# Fitting a minibinder to a bacterial chemotaxis protein

A tryptophan near the start of a helix is the landmark of this site on a bacterial chemotaxis protein, the target for an 80-residue minibinder. All structures and binding outcomes described here were computed, not measured in a laboratory.

Target sequence: MYSILIADDSWLQRQLISNVLKGNGYELIEAKNGRDAVDRILKEKPDCMILDLLMPDMDGLAVLRFLKEKGLSIPVIVLSADIQNTTRIQCFELGVVDFLNKPAQNDELLKAVQKALQI

Starting binder: DEDFEEEFKYLIEELYKFGEKNDFESFVRQIDKIMEKTDSPELQKAVVEIVAQKYEKNRPMTMKELIKAFEKYYERRKKQ

Computed backbone of the complex, before any changes:
């Protein structure tokens, strides 16, 4: 059973993502901010992460930089309302597997997760 | 059941005060703020179900259509 960390400060976004993924047999871990996401990664070692960039305190780019600095190779899918091409380029330079714009369609999200998990 | 109707009515009223912004992210944030002030698993489930219908369709919903979807859900439930 694969575990997926959902790191997003929006309750509604976490529930929408969770609704799609639970229906497809994934185990879910939620993080409400970047610091919580980092703690969850270290303690629970999820198989991949769906990451929002706009989170309080420690934003998503800071989380990505943390992963790179620590040499952690967890697959990351960014799901962001930020449409700037520079942000997208930065995420891929930091090694993310996929970058999706909010709102993501259910099939887009599922395909990105399957890609990240190589299934 | 009457607590659910009052909380749902509160949600609809707050969405109307928020106005019709053409920004889904702002709508999501407003929903989050409203839901922080409620403690209703039934309302939470209803909100997720209504908004998820937008994600299951291949055409985007406007904010006006989403607000109307909340209103339709409330009216159907009130008649039950």
């Amino acid at each position: 059973m694969y575990s997926i960390l959902i790191a997003d400060d929006s309750w509604l976004q976490r529930q929408l993502i969770s609704n799609v993924l639970k229906g497809n047999g994934y185990e879910l871990i939620e993080a409400k901010n970047g610091r919580d996401a980092v703690d969850r990664i270290l303690k629970e070692k999820p198989d991949c992460m769906i990451l929002d960039l706009l989170m309080p305190d420690m934003d998503g780019l800071a989380v990505l930089r943390f992963l790179k600095e620590k040499g952690l190779s967890i697959p990351v899918i960014v799901l962001s309302a930020d449409i700037q091409n520079t942000t997208r380029i930065q995420c891929f330079e930091l090694g993310v597997v996929d970058f999706l714009n909010k709102p993501a369609q259910n099939d887009e999200l599922l395909k990105a997760v399957q890609k990240a998990l190589q299934i | 059941d009457e607590d659910f109707e009052e909380e749902f009515k509160y949600l609809i009223e707050e969405l109307y005060k928020f106005g019709e912004k053409n920004d889904f992210e702002s709508f999501v944030r407003q929903i989050d703020k409203i839901m922080e002030k409620t403690d209703s698993p039934e309302l939470q489930k209803a909100v997720v179900e209504i908004v998820a219908q937008k994600y299951e369709k291949n055409r985007p919903m406007t904010m006006k259509e989403l607000i109307k979807a909340f209103e339709k859900y409330y009216e159907r439930r009130k008649k039950q």

In the starting model, binder Met35, Gln44 and Val48 gathered around that tryptophan, target Trp11. Binder helices 2 and 3 also covered target Leu12 and Leu16 and reached Asp9, Ser10 and Pro103 in the target's loops. Each mutant was made from the running best binder and compared with it.

1. Asp32Gln/Tyr55Met/Lys57Gln replaced a helix 2 aspartate that hydrogen-bonded to target Ser10 and the backbone of Trp11 and Leu12, a helix 3 tyrosine resting on target Pro103, and a loop lysine without steady contacts. Predicted affinity decreased sharply, and no reliable complex emerged. Aspartate suits the exposed backbone NH groups at the start of a helix, so losing this cap may have contributed.

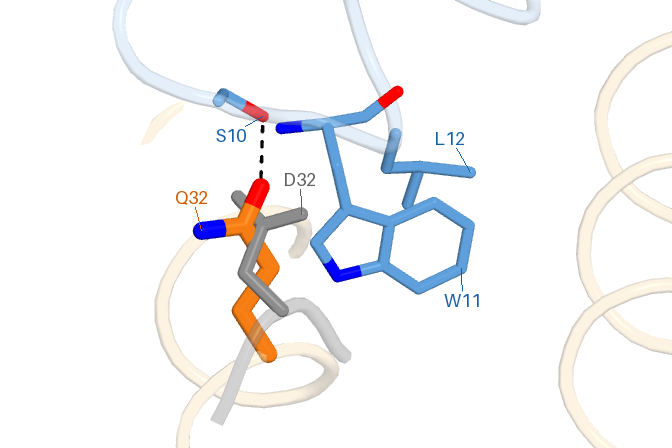
Asp32Gln beside target Ser10, Trp11 and Leu12, with the old side chain gray, the new one orange and target residues blue. Each close-up shows one of several predicted models, with close polar atoms joined by dashes; the description keeps to bonds found in a majority of the models.

2. Val48Ala/Glu56Ala/Lys57Arg shortened the helix 3 valine lying against target Trp11 and Gln15, along with a glutamate that grazed target Gln105 and Asn106. The mutant scored far below the start. Its placement was uncertain, perhaps because alanine left a gap beside the tryptophan.

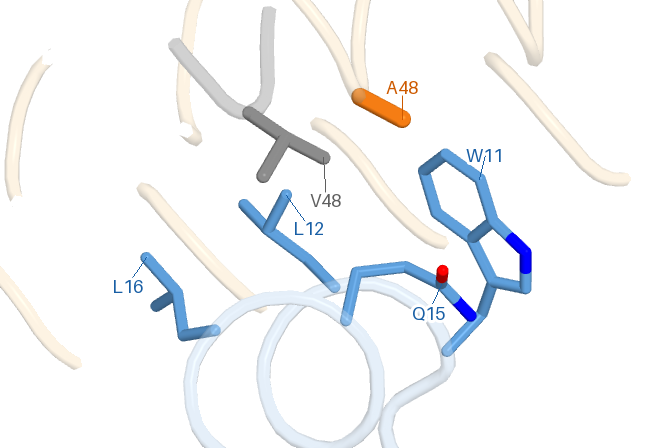
Val48Ala with target Trp11, Leu12, Gln15 and Leu16.

3. Phe24Tyr/Pro41Glu/Glu56Asn added a hydroxyl to the helix 2 ring that sat on target Pro103 and changed two helix 3 residues with little or no target contact. Predicted affinity increased, and this became the running best. Binder Tyr24 retained the proline contact, hydrogen-bonded to target Gln13 and lay against both Gln13 and Lys102, while binder Val28 lost touch with that glutamine. Neither Glu41 nor Asn56 steadily met the target, making the tyrosine the likeliest contributor, though it was not tested alone.

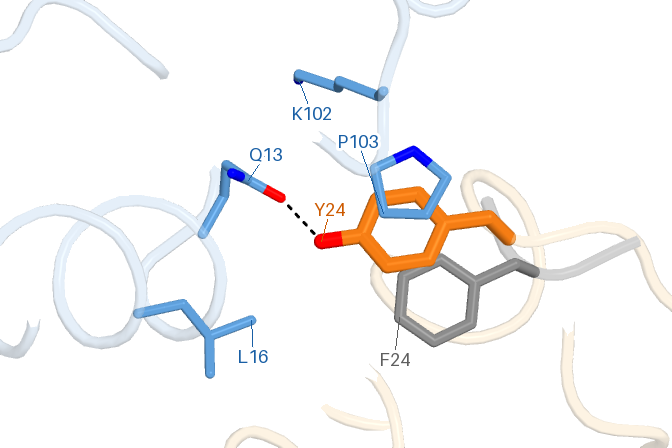
Phe24Tyr with target Gln13, Leu16, Lys102 and Pro103.

4. Val28Leu/Asp32Asn/Gln44Tyr altered the valine on target Leu12, the capping aspartate and the glutamine on target Trp11. The combination was computed to be highly unfavorable. No dependable binding mode remained to inspect, but the cap may have needed its charge, or the larger side chains may have crowded the helix.

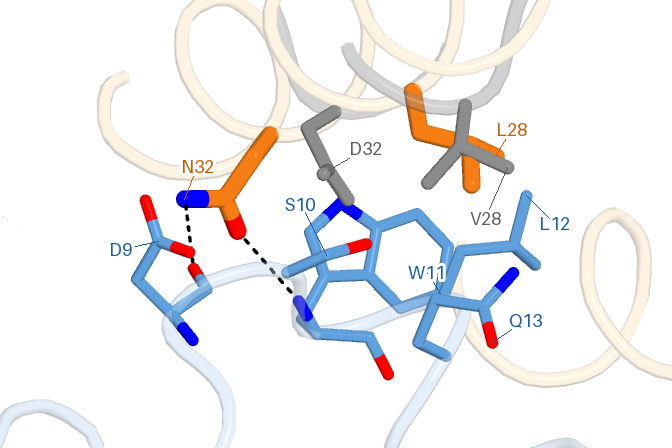
Asp32Asn and Val28Leu with target Asp9 through Gln13.

5. Tyr24His/Ile31Gln/Asn58Glu changed the tyrosine bonded to target Gln13, a helix 2 isoleucine against target Leu12 and a loop residue skimming target Gln105. This was a much poorer predicted binder and could not be placed reliably. Polar glutamine may have been a poor partner for leucine, and histidine may have lacked tyrosine's reach.

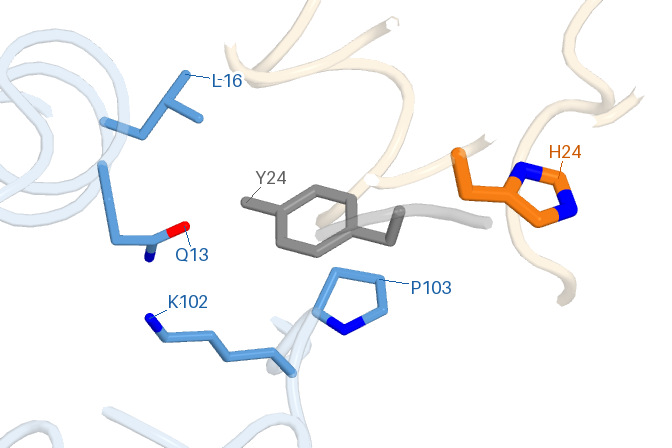
Tyr24His, overlaid on the earlier design's pose, with target Gln13, Leu16, Lys102 and Pro103.

6. Tyr24Phe/Glu49Ala/Ala52Leu removed the tyrosine's hydroxyl and, in helix 3, replaced a glutamate without steady contacts and an alanine that brushed target Leu16 and Asn19. The predicted effect was negative. Binder Leu52 settled against both residues and Phe24 met target Leu16 and Pro103, but the hydrogen bond to target Gln13 disappeared. Extra nonpolar contact apparently did not compensate.

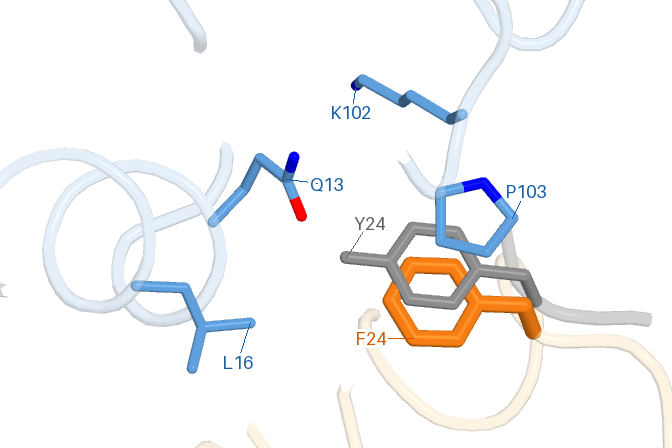
Tyr24Phe with target Gln13, Leu16, Lys102 and Pro103.

7. Phe27Met/Met35Leu/Ala52Ile exchanged a helix 2 ring that grazed target Leu12, the methionine on target Trp11 and the same small alanine. Predicted affinity decreased greatly. Binder Leu35 still met the tryptophan, Ile52 leaned on target Asn19, and Met27 had no steady contact. These modest changes did not explain so large a loss.

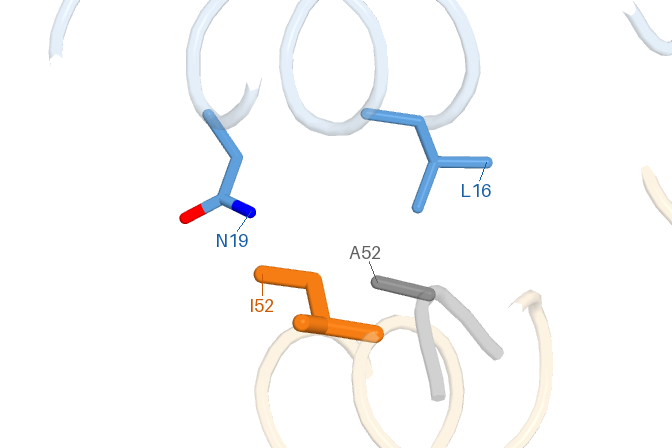
Ala52Ile with target Leu16 and Asn19.

8. Tyr24Gln/Arg29Leu/Lys57Tyr replaced the tyrosine, a lysine at the fringe of target Gln105, and a helix 2 arginine that formed a salt bridge with target Asp9 and a hydrogen bond to the Leu54 backbone. The mutant scored below the running best. Binder Gln24 only skimmed target Pro103, while Leu29 and Tyr57 found no steady partners. The lost interactions probably outweighed new packing by binder Val28 and Tyr55 on target Gln13 and Leu16, respectively.

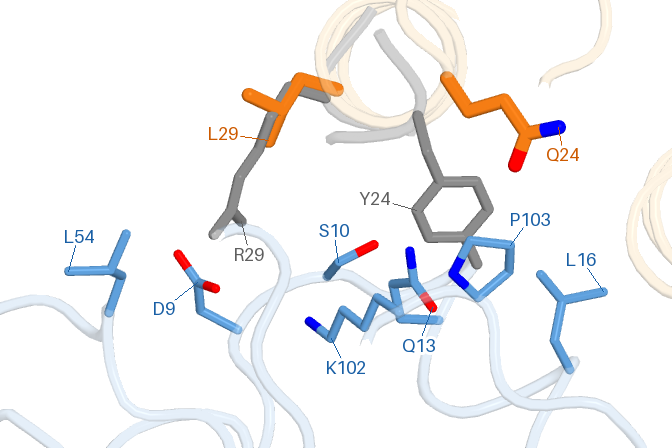
Tyr24Gln and Arg29Leu with target residues including Asp9, Gln13, Leu54 and Pro103.

9. Ile31Gln/Gln44Phe/Asn58Thr changed side chains resting on target Leu12 and Trp11, plus the loop asparagine near target Gln105. The predicted effect was strongly negative, with no trustworthy complex. Both mutants carrying Ile31Gln ended this way, suggesting that the position needed a hydrophobic residue, although neither isolated it.

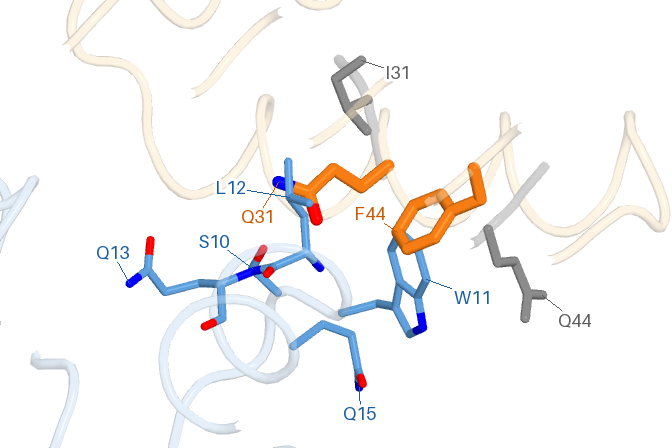
Ile31Gln and Gln44Phe, overlaid on the earlier design's pose, with target residues including Trp11, Leu12 and Gln15.

10. Glu25Ile/Arg29Gly/Ala52Lys lengthened the alanine and removed two helix 2 charges: a glutamate that touched target Ala81 and paired with Lys102, and the arginine paired with target Asp9. The result was a poorer predicted binder. Binder Ile25 lay against target Ala81 and Lys102, Lys52 reached target Asn19, and Gly29 lost contact. Packing seemed an inadequate substitute for the salt bridges.

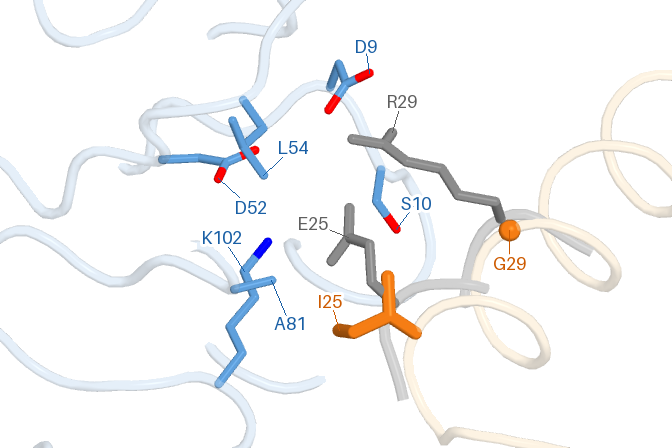
Glu25Ile and Arg29Gly with target residues including Asp9, Leu54, Ala81 and Lys102.

11. Val28Ser/Gln44Leu/Asn56Ser swapped the valine on target Leu12, the glutamine on target Trp11 and an asparagine with no steady partner. It scored far below the running best and had no well-defined bound position. Serine may have left the target leucine poorly covered, though the change beside the tryptophan could also have mattered.

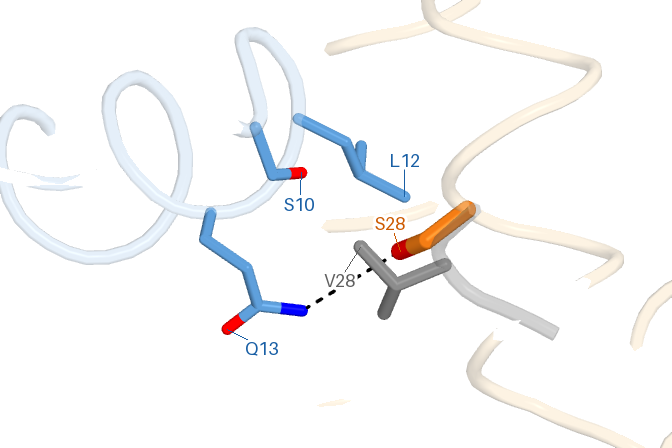
Val28Ser with target Ser10, Leu12 and Gln13.

12. Phe18His/Asn56Gln/Glu65Asp changed residues in helices 1, 3 and 4, none in steady contact with the target. Predicted affinity was essentially unchanged, and the running best was kept. The replacements also stayed clear of the target, which likely explained the tolerance.

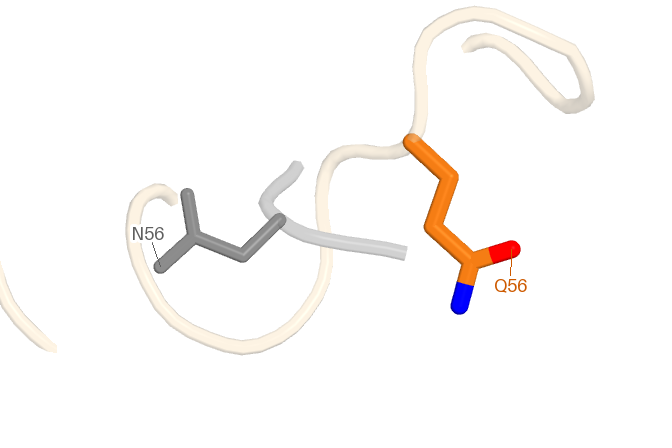
Asn56Gln, with the old binder overlaid on the new pose and no target residue near enough to draw.

13. Val48Pro/Arg59Pro/Leu66Ile replaced the valine against target Trp11 and Gln15, plus loop and helix 4 residues outside the interface. The set was computed to be favorable and became the running best. Binder Pro48 kept the valine's partners and added target Leu12, while binder Val51 came away from target Leu16. Proline often disrupts helices, but its compact ring may have fitted this surface well. The other mutations could have helped through the binder's fold.

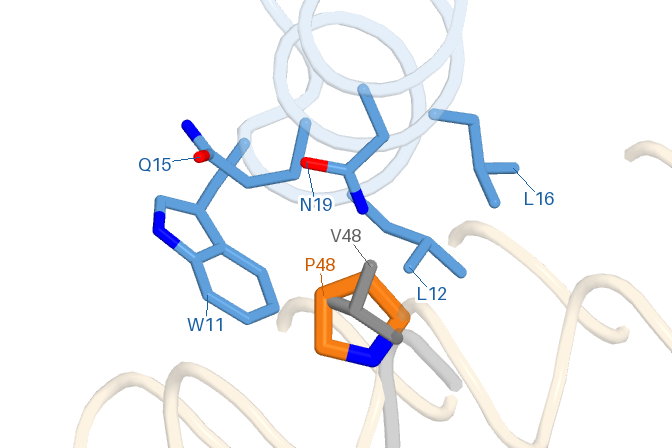
Val48Pro with target Trp11, Leu12, Gln15, Leu16 and Asn19.

14. Val28Ile/Glu49Val/Tyr55Phe altered the valine on target Leu12, a glutamate now grazing target Asn19 and the tyrosine on target Pro103. Predicted affinity decreased. Binder Ile28 kept the leucine contact, Val49 had no steady partner, and Phe55 only brushed target Pro103 and Gln105. Looser contact with that loop was one plausible cause.

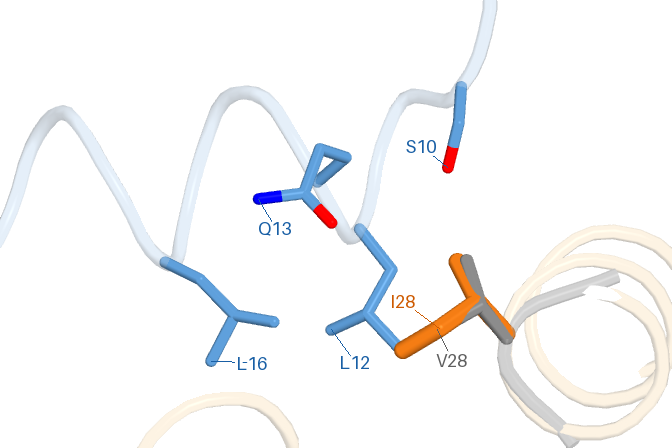
Val28Ile with target Ser10, Leu12, Gln13 and Leu16.

15. Glu49Val/Ala52Gly/Glu65Asp changed residues lightly touching target Asn19 and Leu16, along with the helix 4 glutamate. The mutant was computed to be unfavorable. Both light contacts persisted and others appeared, including a hydrogen bond from binder Asn56 to the target Asn106 backbone, so contacts did not account for the decline. Glycine and valine may have destabilized helix 3.

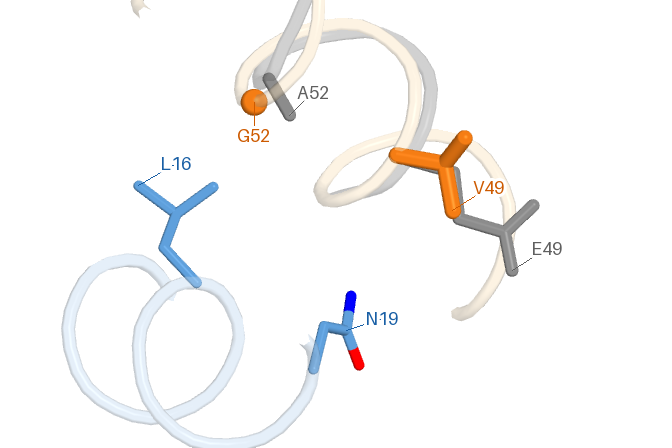
Glu49Val and Ala52Gly with target Leu16 and Asn19.

16. Tyr24Lys/Met35Val/Pro48Val replaced the tyrosine spanning target Gln13, Lys102 and Pro103, and two residues flanking target Trp11. It was a far poorer predicted binder. Binder Lys24 scarcely reached target Pro103. Both valines met the tryptophan and binder Val51 regained target Leu16, but position 48 lost target Leu12. Losing the tyrosine's ring and hydrogen bond probably contributed.

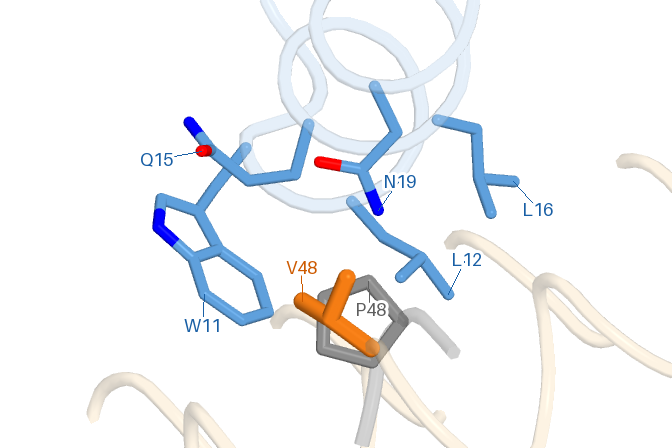
Pro48Val with target Trp11, Leu12, Gln15, Leu16 and Asn19.

The overall best was mutant 13, which carried Phe24Tyr/Pro41Glu/Glu56Asn plus Val48Pro/Arg59Pro/Leu66Ile. It was a far better predicted binder than the start, with a confidently modelled interface.

Final binder: DEDFEEEFKYLIEELYKFGEKNDYESFVRQIDKIMEKTDSEELQKAVPEIVAQKYNKNPPMTMKEIIKAFEKYYERRKKQ

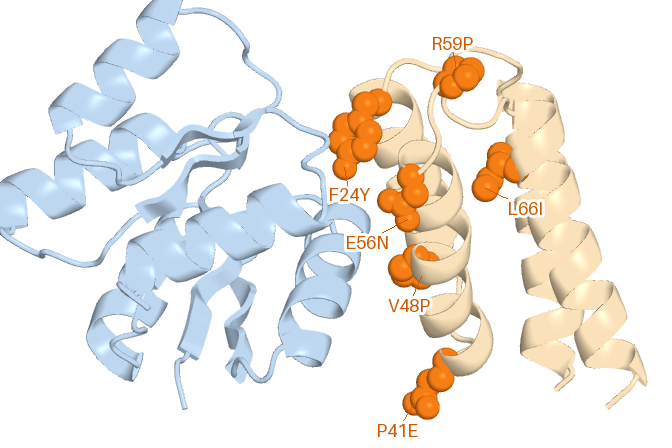
The final complex, with the target pale blue, the binder pale orange and side chains that differ from the start as orange spheres.

Because mutations came in groups, the preferences at single positions are inferences. The predictions favored close, mostly nonpolar packing, with binder Met35, Gln44 and Pro48 around target Trp11, and binder Val28, Ile31, Pro48 and Val51 over target Leu12. Around that patch they favored matched polar groups: binder Asp32 capping the target helix, and binder Arg29 and Glu25 opposite target Asp9 and Lys102. Tyrosines at binder positions 24 and 55 suited target Pro103, with the first also hydrogen-bonding to target Gln13.

The predictions disfavored mutants that removed those charges or tyrosines, put polar side chains at binder positions 28 or 31, or replaced binder Ala52 with something larger or with glycine. Overall, they favored preserving the hydrogen bonds and salt bridges over adding hydrophobic bulk.